An exposed valine on a helix lay at the heart of this binding site, within reach of every CDR loop of the starting nanobody. The target was a carrier domain-containing protein from Paenibacillaceae, and the sequence used may represent just one domain of it.

Target sequence: METIQTEQQIQSFLKDRICELLERPGLSEELTIDTQLSEVGMDSVMLVNLMVHIEQHYQIFYEDDELLAENFATIQIITDKIQEKLGLGD

Starting nanobody: EVQLQESGGGLVQAGGSLRLSCAASGSTLSDEVVGWYRQAPGKQREVVAVIYNSGSTRYVDSVKGRFTISRDNAKNTVYLQMNSLKPEDTAVYYCNVIDTYPPLSGEWGKGTLVTVSS

A model of the two together, with the target as the first chain:
């Protein structure tokens, strides 16, 4: 039985992965869902790495046209897309 | 820890082809998501192609239709076949395991230089 992920669970997962990518473990408690990720040091390699971890964790797939930096600009934008792919945003 | 070595770079004229190799030692690549990346002079490193453990592949738009990423599990090697090369493909090419834990914990290799003359 699969449990549907809550918005808060998705946001927590993303914060943890972002802090690991940036090598700043204390940052997760200071990130907001609206923080511009490019402003905290996320680059394109880190974003693709994050994307792959999202796909593996949630068993979802990003289309090639969804790999634009604007689709990964904030935690909230990423969360919304994940929920859409999981069928939670209907 | 997986140790990766890139090879196969060189000088090629526009329109030509090259095949890059990403050979692993220390562990197998068969269960890993592997990416090819490139860094052109004066630019940041960017993703070129990804091959998933399922065999699914993904490409950046600028190389789609020209580059093919593939895997040979018997040789523990991932390849990047580059066709119809353009001068803008000139860069140092790197491979790395993408699905490490923690993320990006793999060390980057020295890469392999690809120079495409106009």
């Amino acid at each position: 039985m699969e449990t549907i992920q809550t918005e808060q669970q998705i946001q927590s997962f993303l914060k943890d992965r972002i802090c690991e990518l940036l090598e700043r473990p204390g940052l997760s408690e200071e990130l907001t869902i609206d923080t511009q990720l490019s402003e905290v040091g996320m680059d394109s390699v880190m974003l693709v790495n994050l994307m792959v971890h999202i796909e593996q964790h949630y068993q979802i797939f990003y289309e090639d046209d969804e790999l634009l930096a604007e689709n990964f600009a904030t935690i909230q934008i990423i969360t919304d897309k994940i929920q859409e792919k999981l069928g939670l945003g209907d | 820890e997986v140790q990766l070595q890139e090879s196969g770079g060189g000088l090629v004229q526009a329109g030509g082809s090259l095949r890059l190799s990403c050979a692993a030692s220390g562990s197998t690549l068969s269960d890993e998501v592997v990416g090819w990346y490139r860094q052109a002079p004066g630019k940041q490193r960017e993703v070129v192609a990804v091959i998933y453990n399922s065999g699914s592949t993904r490409y950046v738009d600028s190389v789609k239709g020209r580059f093919t990423i593939s895997r040979d599990n018997a040789k523990n090697t991932v390849y990047l076949q580059m066709n119809s090369l353009k001068p803008e493909d000139t860069a140092v090419y790197y491979c790395n395991v993408i699905d490490t834990y923690p993320p990006l914990s793999g060390e980057w290799g020295k890469g392999t230089l690809v120079t495409v003359s106009s």

All structures and binding effects described here were computed, and only experiments could confirm them. Residues are numbered sequentially along each chain, without an antibody numbering scheme.

That valine, target V52, met binder V33 from CDR1, Y52 from CDR2 and I98 from CDR3. On one side, CDR2 engaged target E55 and the loop bearing F61, Y62 and D64. On the other, CDR3 stretched past target N49 and H53 toward R17, E20 and L21. The binder's framework covered target V45 and V48. Each step was made on the best design so far, called the baseline, and compared with it.

## Step 1: Y52R and Y101E

Y52R in CDR2 and Y101E in CDR3 together reduced predicted binding. Binder Y52 had rested against target V52 and hydrogen-bonded to E55. Arginine formed a salt bridge with target E55 and reached F61, but left V52. Binder E101 lost the tyrosine's contact with target R17 and only grazed H53, while nearby backbone hydrogen bonds rearranged. The new charge pair may have been a poor trade for the lost packing, although the two effects could not be separated. Neither substitution was kept.

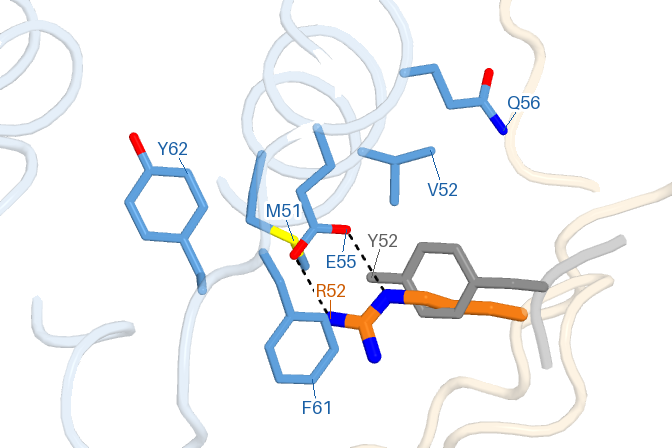
Binder Y52R, with the old side chain in gray, the new one in orange, and target M51, V52, E55, Q56, F61 and Y62 in blue. In every panel, a dashed line is a polar contact in that particular model; the text goes by what most predictions agree on, which may be fewer bonds.

## Step 2: Y59H

With Y59H in CDR2, predicted binding was essentially unchanged. Neither tyrosine nor histidine made a lasting contact with the target, which probably explains why exchanging the rings mattered so little. The starting design remained the baseline.

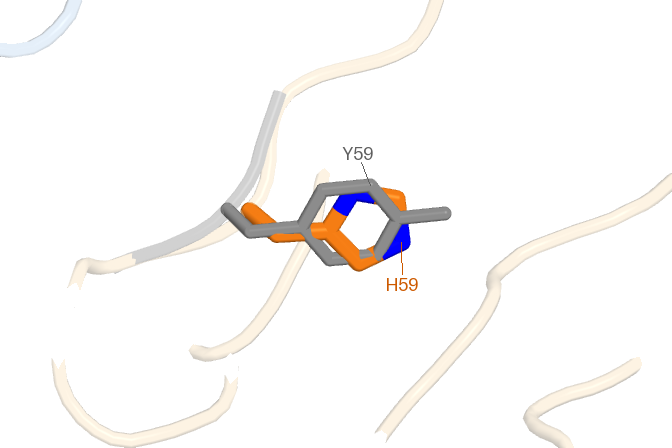
Binder Y59H, with no target residue near enough to be drawn.

## Step 3: S56R

The CDR2 substitution S56R made the nanobody more likely to bind, by the model. Serine had no consistent partner, whereas arginine lay against target F61. A long side chain ending in a flat guanidinium group suits an aromatic neighbor, and here it plausibly extended the interface to a surface that serine could not reach. R56 entered the baseline.

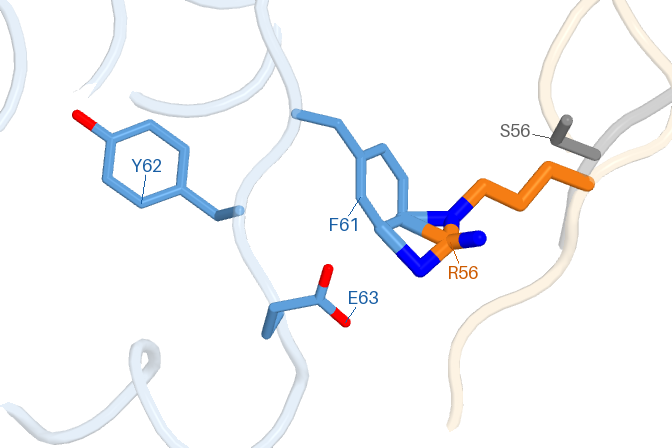
Binder S56R beside target F61, Y62 and E63.

## Step 4: D99N

D99N in CDR3 left predicted binding about where it was. Aspartate had brushed target V52, H53 and Q56, and asparagine brushed only H53. With such marginal contacts, removing the negative charge apparently made little difference in this background. The baseline retained D99.

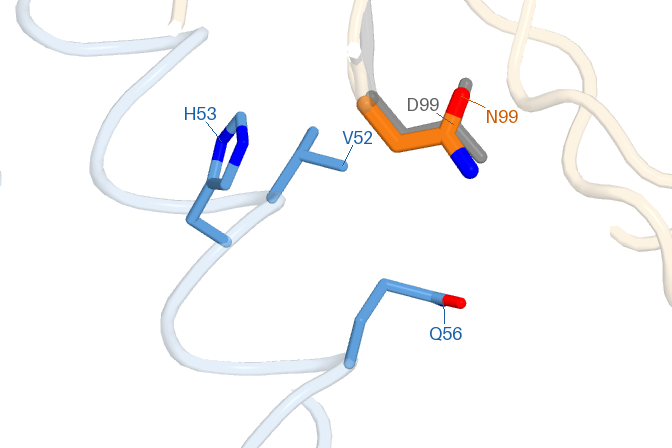
Binder D99N with target V52, H53 and Q56.

## Step 5: Y52A

Predicted binding was reduced by Y52A in CDR2. Alanine gave up both the packing against target V52 and E55 and the hydrogen bond to E55. Gains elsewhere, including a salt bridge from binder R56 to target E63, did not compensate. Tyrosine seemed to suit this spot because it offered a ring to a hydrophobic residue and a hydrogen bond donor to the adjacent acid. Y52 stayed.

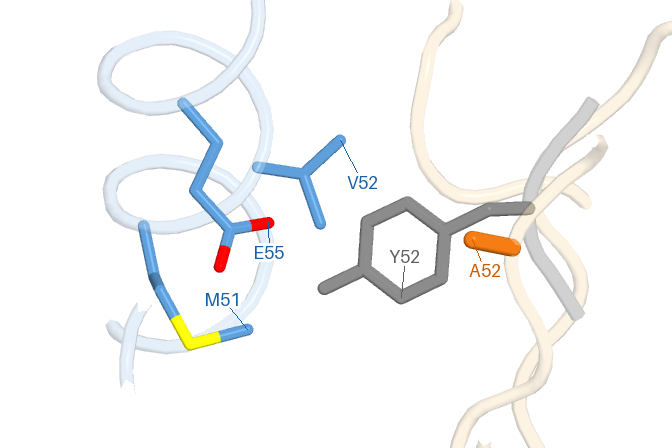
Binder Y52A facing target M51, V52 and E55.

## Step 6: Y101F

After Y101F in CDR3, the design was about as likely to bind as before, by the model. In the baseline, tyrosine only skimmed target R17 and E20, while phenylalanine settled against R17. The hydroxyl therefore appeared dispensable, but the closer contact brought no clear benefit. The substitution was not adopted.

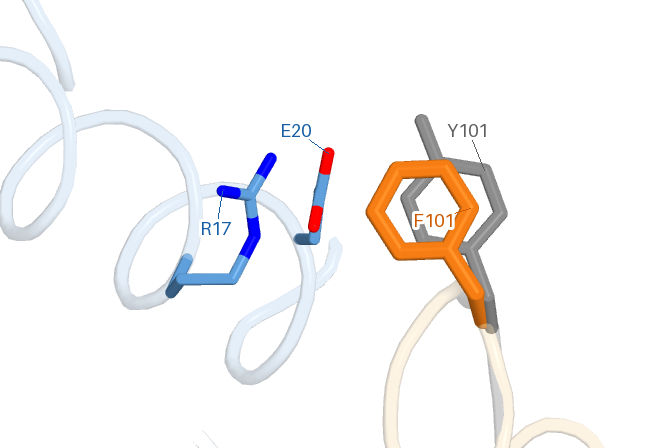
Binder Y101F near target R17 and E20.

## Step 7: I98R and D99S

Combining I98R and D99S in CDR3 greatly reduced predicted binding. Binder I98 had packed against target N49 and V52, with a backbone hydrogen bond to N49, while binder D99 made only glancing contacts. The variant could not be placed reliably on the target, so its new contacts were unknown. Putting a long, charged side chain where isoleucine had fitted was a plausible cause, but D99S could have contributed. Both were discarded.

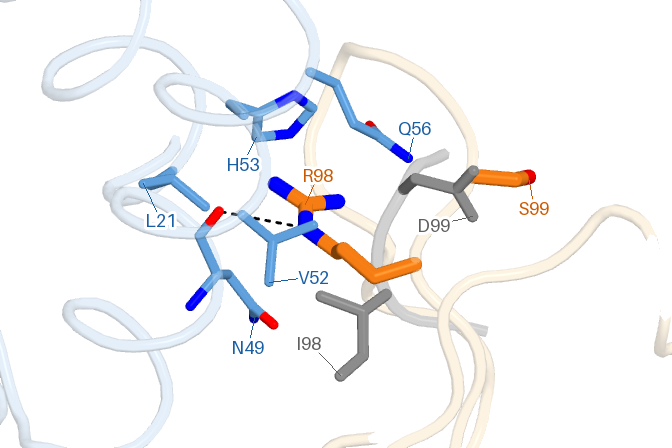
Binder I98R and D99S with target L21, N49, V52, H53 and Q56.

## Step 8: I98W

I98W alone made the nanobody far less likely to bind, by the model. Again, no dependable arrangement of the complex emerged, and this time a change at binder position 98 was sufficient. Tryptophan is largely hydrophobic, so the likely difficulty was shape: its broad indole may not have fitted where isoleucine met target N49 and V52. The baseline kept I98.

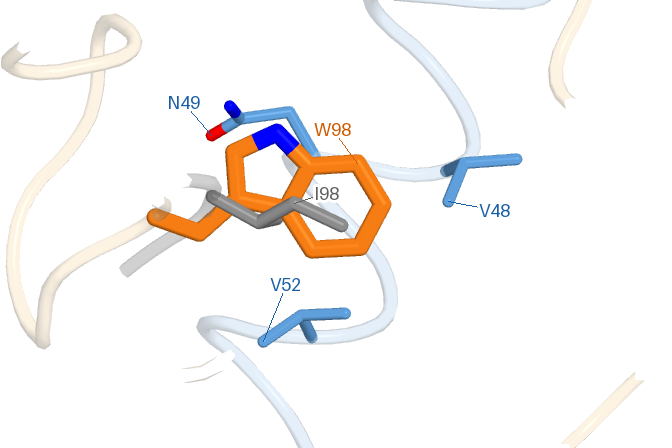
Binder I98W laid onto the earlier design's pose, with target V48, N49 and V52.

## Step 9: V33Y

In CDR1, V33Y reduced predicted binding. Tyrosine preserved the valine's contact with target V52 and also reached Q56, and backbone hydrogen bonds appeared elsewhere, to target S44 and E63. However, binder Y52 came off target V52, and binder V47 came off target V45. The larger ring may have crowded its neighbor, a reminder that new contacts can come at the expense of existing ones. V33 was retained.

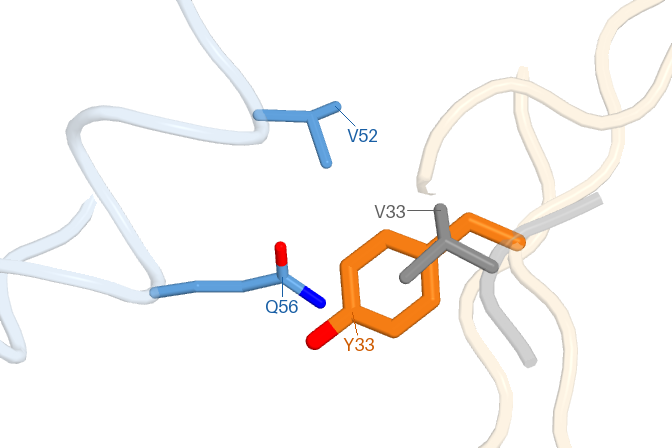
Binder V33Y alongside target V52 and Q56.

## Step 10: V33P and Y52N

The pair V33P and Y52N gave a design less likely to bind, by the model. Proline still touched target V52, but asparagine lost that contact and the hydrogen bond to target E55, which it scarcely reached. In CDR3, binder P103 and L104 parted from target H53 and L21, respectively. Losing the tyrosine was a reasonable explanation, given Y52A, though proline might also have distorted CDR1. The baseline stood.

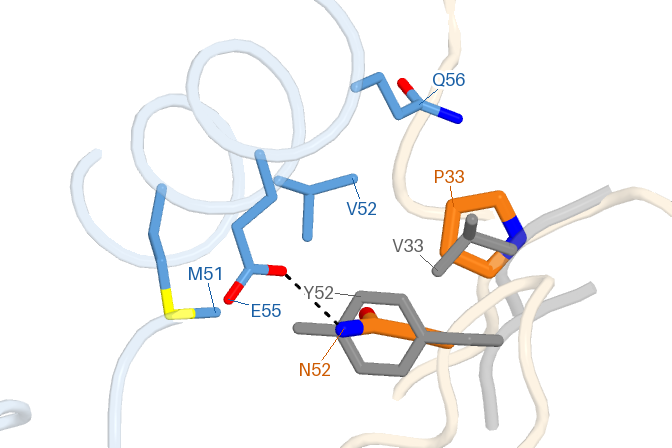
Binder Y52N and V33P with target M51, V52, E55 and Q56.

## Step 11: R58V

With R58V in CDR2, predicted binding was reduced. Arginine had lain along target M51, F61, Y62 and L67, formed salt bridges with E55 and D64, and hydrogen-bonded to the backbone of Y62. Valine held only target L67. Binder R56 picked up a salt bridge to target E55, but this did not rescue the design. The site appeared to favor a long aliphatic stem with a positive tip, and valine supplied neither. R58 remained in place.

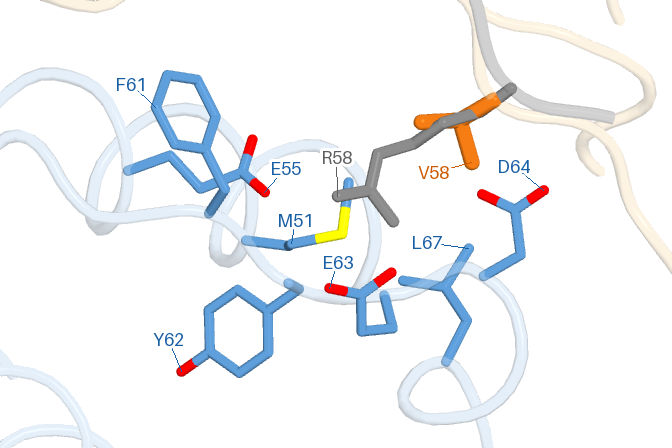
Binder R58V among target M51, E55, F61, Y62, E63, D64 and L67.

## Step 12: I98Y

I98Y in CDR3 reduced predicted binding, though less severely than I98W. Tyrosine still packed against target N49 and V52, but the backbone hydrogen bond to N49 disappeared. Binder P103 also lost target H53, and binder L104 lost target L21. As with tryptophan, an aromatic ring seemed too bulky here, perhaps fitting only by displacing the rest of the loop. The substitution was dropped.

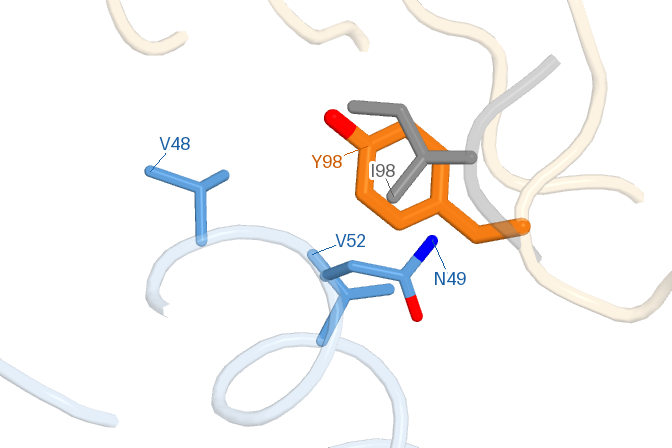
Binder I98Y next to target V48, N49 and V52.

## Step 13: R58K and S105I

Predicted binding improved when R58K in CDR2 was combined with S105I in CDR3. Lysine preserved much of the arginine's role, including packing on target M51, Y62 and L67, the salt bridge to E55 and the hydrogen bond to the Y62 backbone. It gave up target F61 and the salt bridge to D64. Binder S105 had lacked a stable contact, whereas isoleucine nestled against target L21, V45 and M46, as binder L104 withdrew from target L21 and N49.

Covering that hydrophobic patch may have supplied the gain while lysine was tolerated, but neither substitution was tested alone. Both were carried forward.

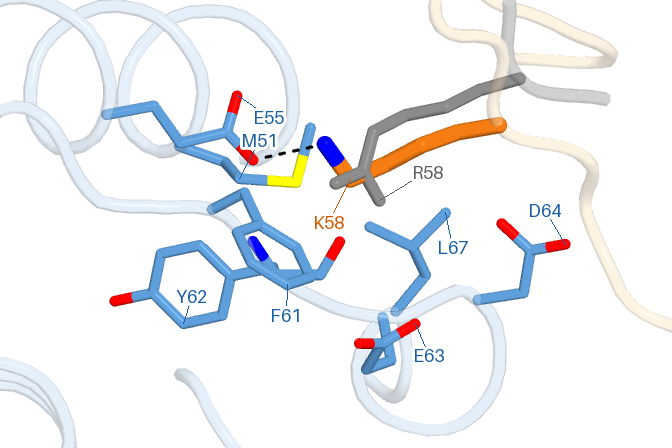
Binder R58K among target M51, E55, F61, Y62, E63, D64 and L67.

## Step 14: D99N

D99N, now made on the baseline containing K58 and I105, improved predicted binding. Aspartate had only grazed target H53, but asparagine engaged it through a backbone hydrogen bond, replacing one from binder T100. Farther along CDR3, binder P102 and L104 gained contact with target E20, and binder L104 returned to target L21. Binder P103 left target R17 and E20.

The same substitution had been neutral in step 4, suggesting that its value depended on how the surrounding loop sat. N99 joined the baseline.

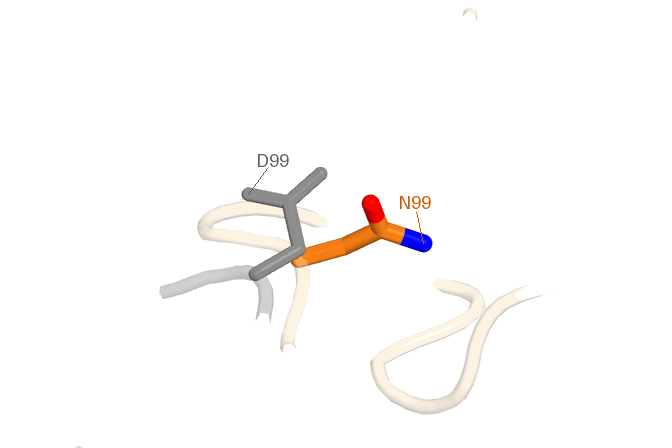
Binder D99N, with no target residue close enough to appear.

## Step 15: T57H and T100N

T57H in CDR2 and T100N in CDR3 produced no appreciable change in predicted binding. Histidine, like threonine before it, only skimmed target D64. Binder N100 kept a faint contact with target H53 and added an equally faint one with Q56. Both positions seemed peripheral in this baseline, and neither substitution was kept.

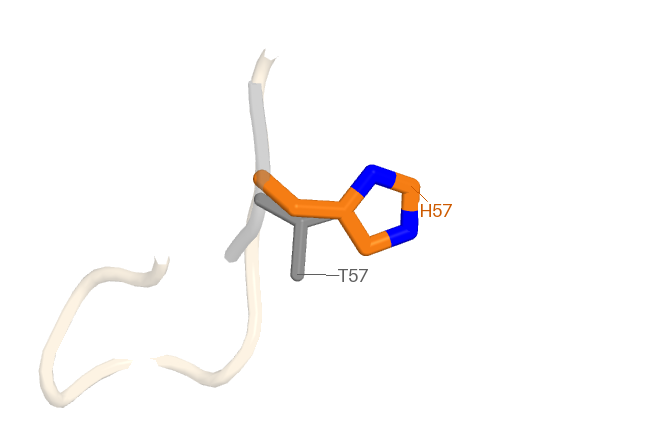
Binder T57H, with no target residue within drawing range.

## Step 16: N99S

N99S in CDR3 left the nanobody less likely to bind, by the model. Serine made the same backbone hydrogen bond to target H53 as asparagine, so the contacts did not explain the loss. N99 was retained.

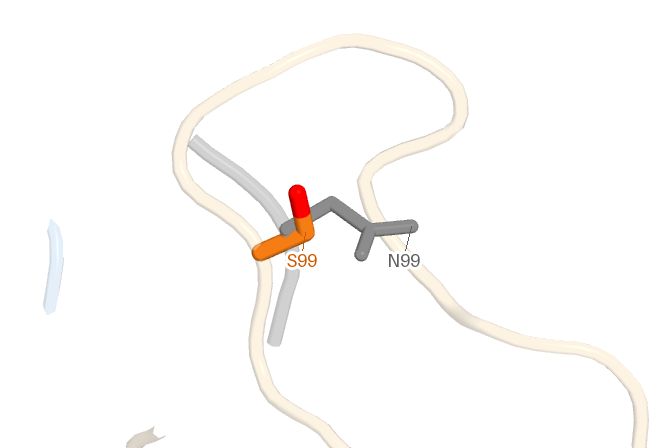
Binder N99S, with no target residue near enough to be shown.

## What the predictions favored

The best design came from step 14 and carried S56R, R58K, D99N and S105I. By the model, it was far more likely to bind than the starting nanobody, and its interface was predicted with confidence.

Final nanobody: EVQLQESGGGLVQAGGSLRLSCAASGSTLSDEVVGWYRQAPGKQREVVAVIYNSGRTKYVDSVKGRFTISRDNAKNTVYLQMNSLKPEDTAVYYCNVINTYPPLIGEWGKGTLVTVSS

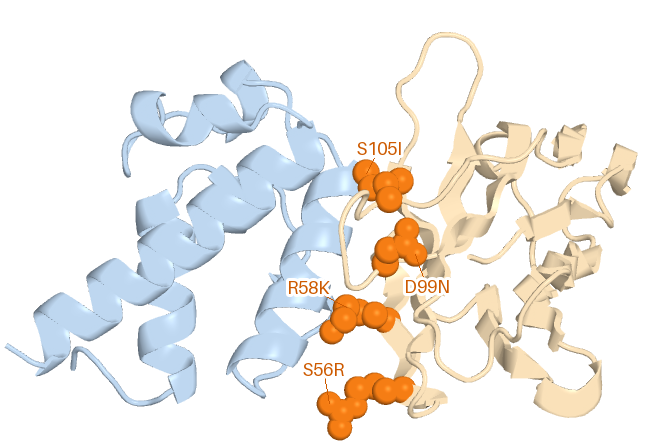
The whole final complex, with the target in pale blue, the binder in pale orange, and side chains that differ from the start as orange spheres.

Around target V52, the predictions favored compact, branched hydrophobic side chains at binder positions 33 and 98, together with a tyrosine at 52 that could also hydrogen-bond to target E55. Toward the target's loop, they favored long, positive side chains: binder R56 against target F61, and lysine or arginine at binder position 58 to cross target M51 and L67 and pair with E55. Binder K64, never varied, supplied a salt bridge to target D64.

On the other flank, the preferred design placed hydrophobic binder L104 and I105 over the patch around target L21 and V45, beside the unchanged framework residues Y37, R45, V47 and W108. Asparagine was favored at binder position 99, next to target H53, but only once K58 and I105 were present.

The changes to avoid, according to the predictions, were aromatic bulk at binder positions 33 and 98, probably a charge at 98, loss of the tyrosine at 52, a short side chain at 58, and serine in place of asparagine at 99.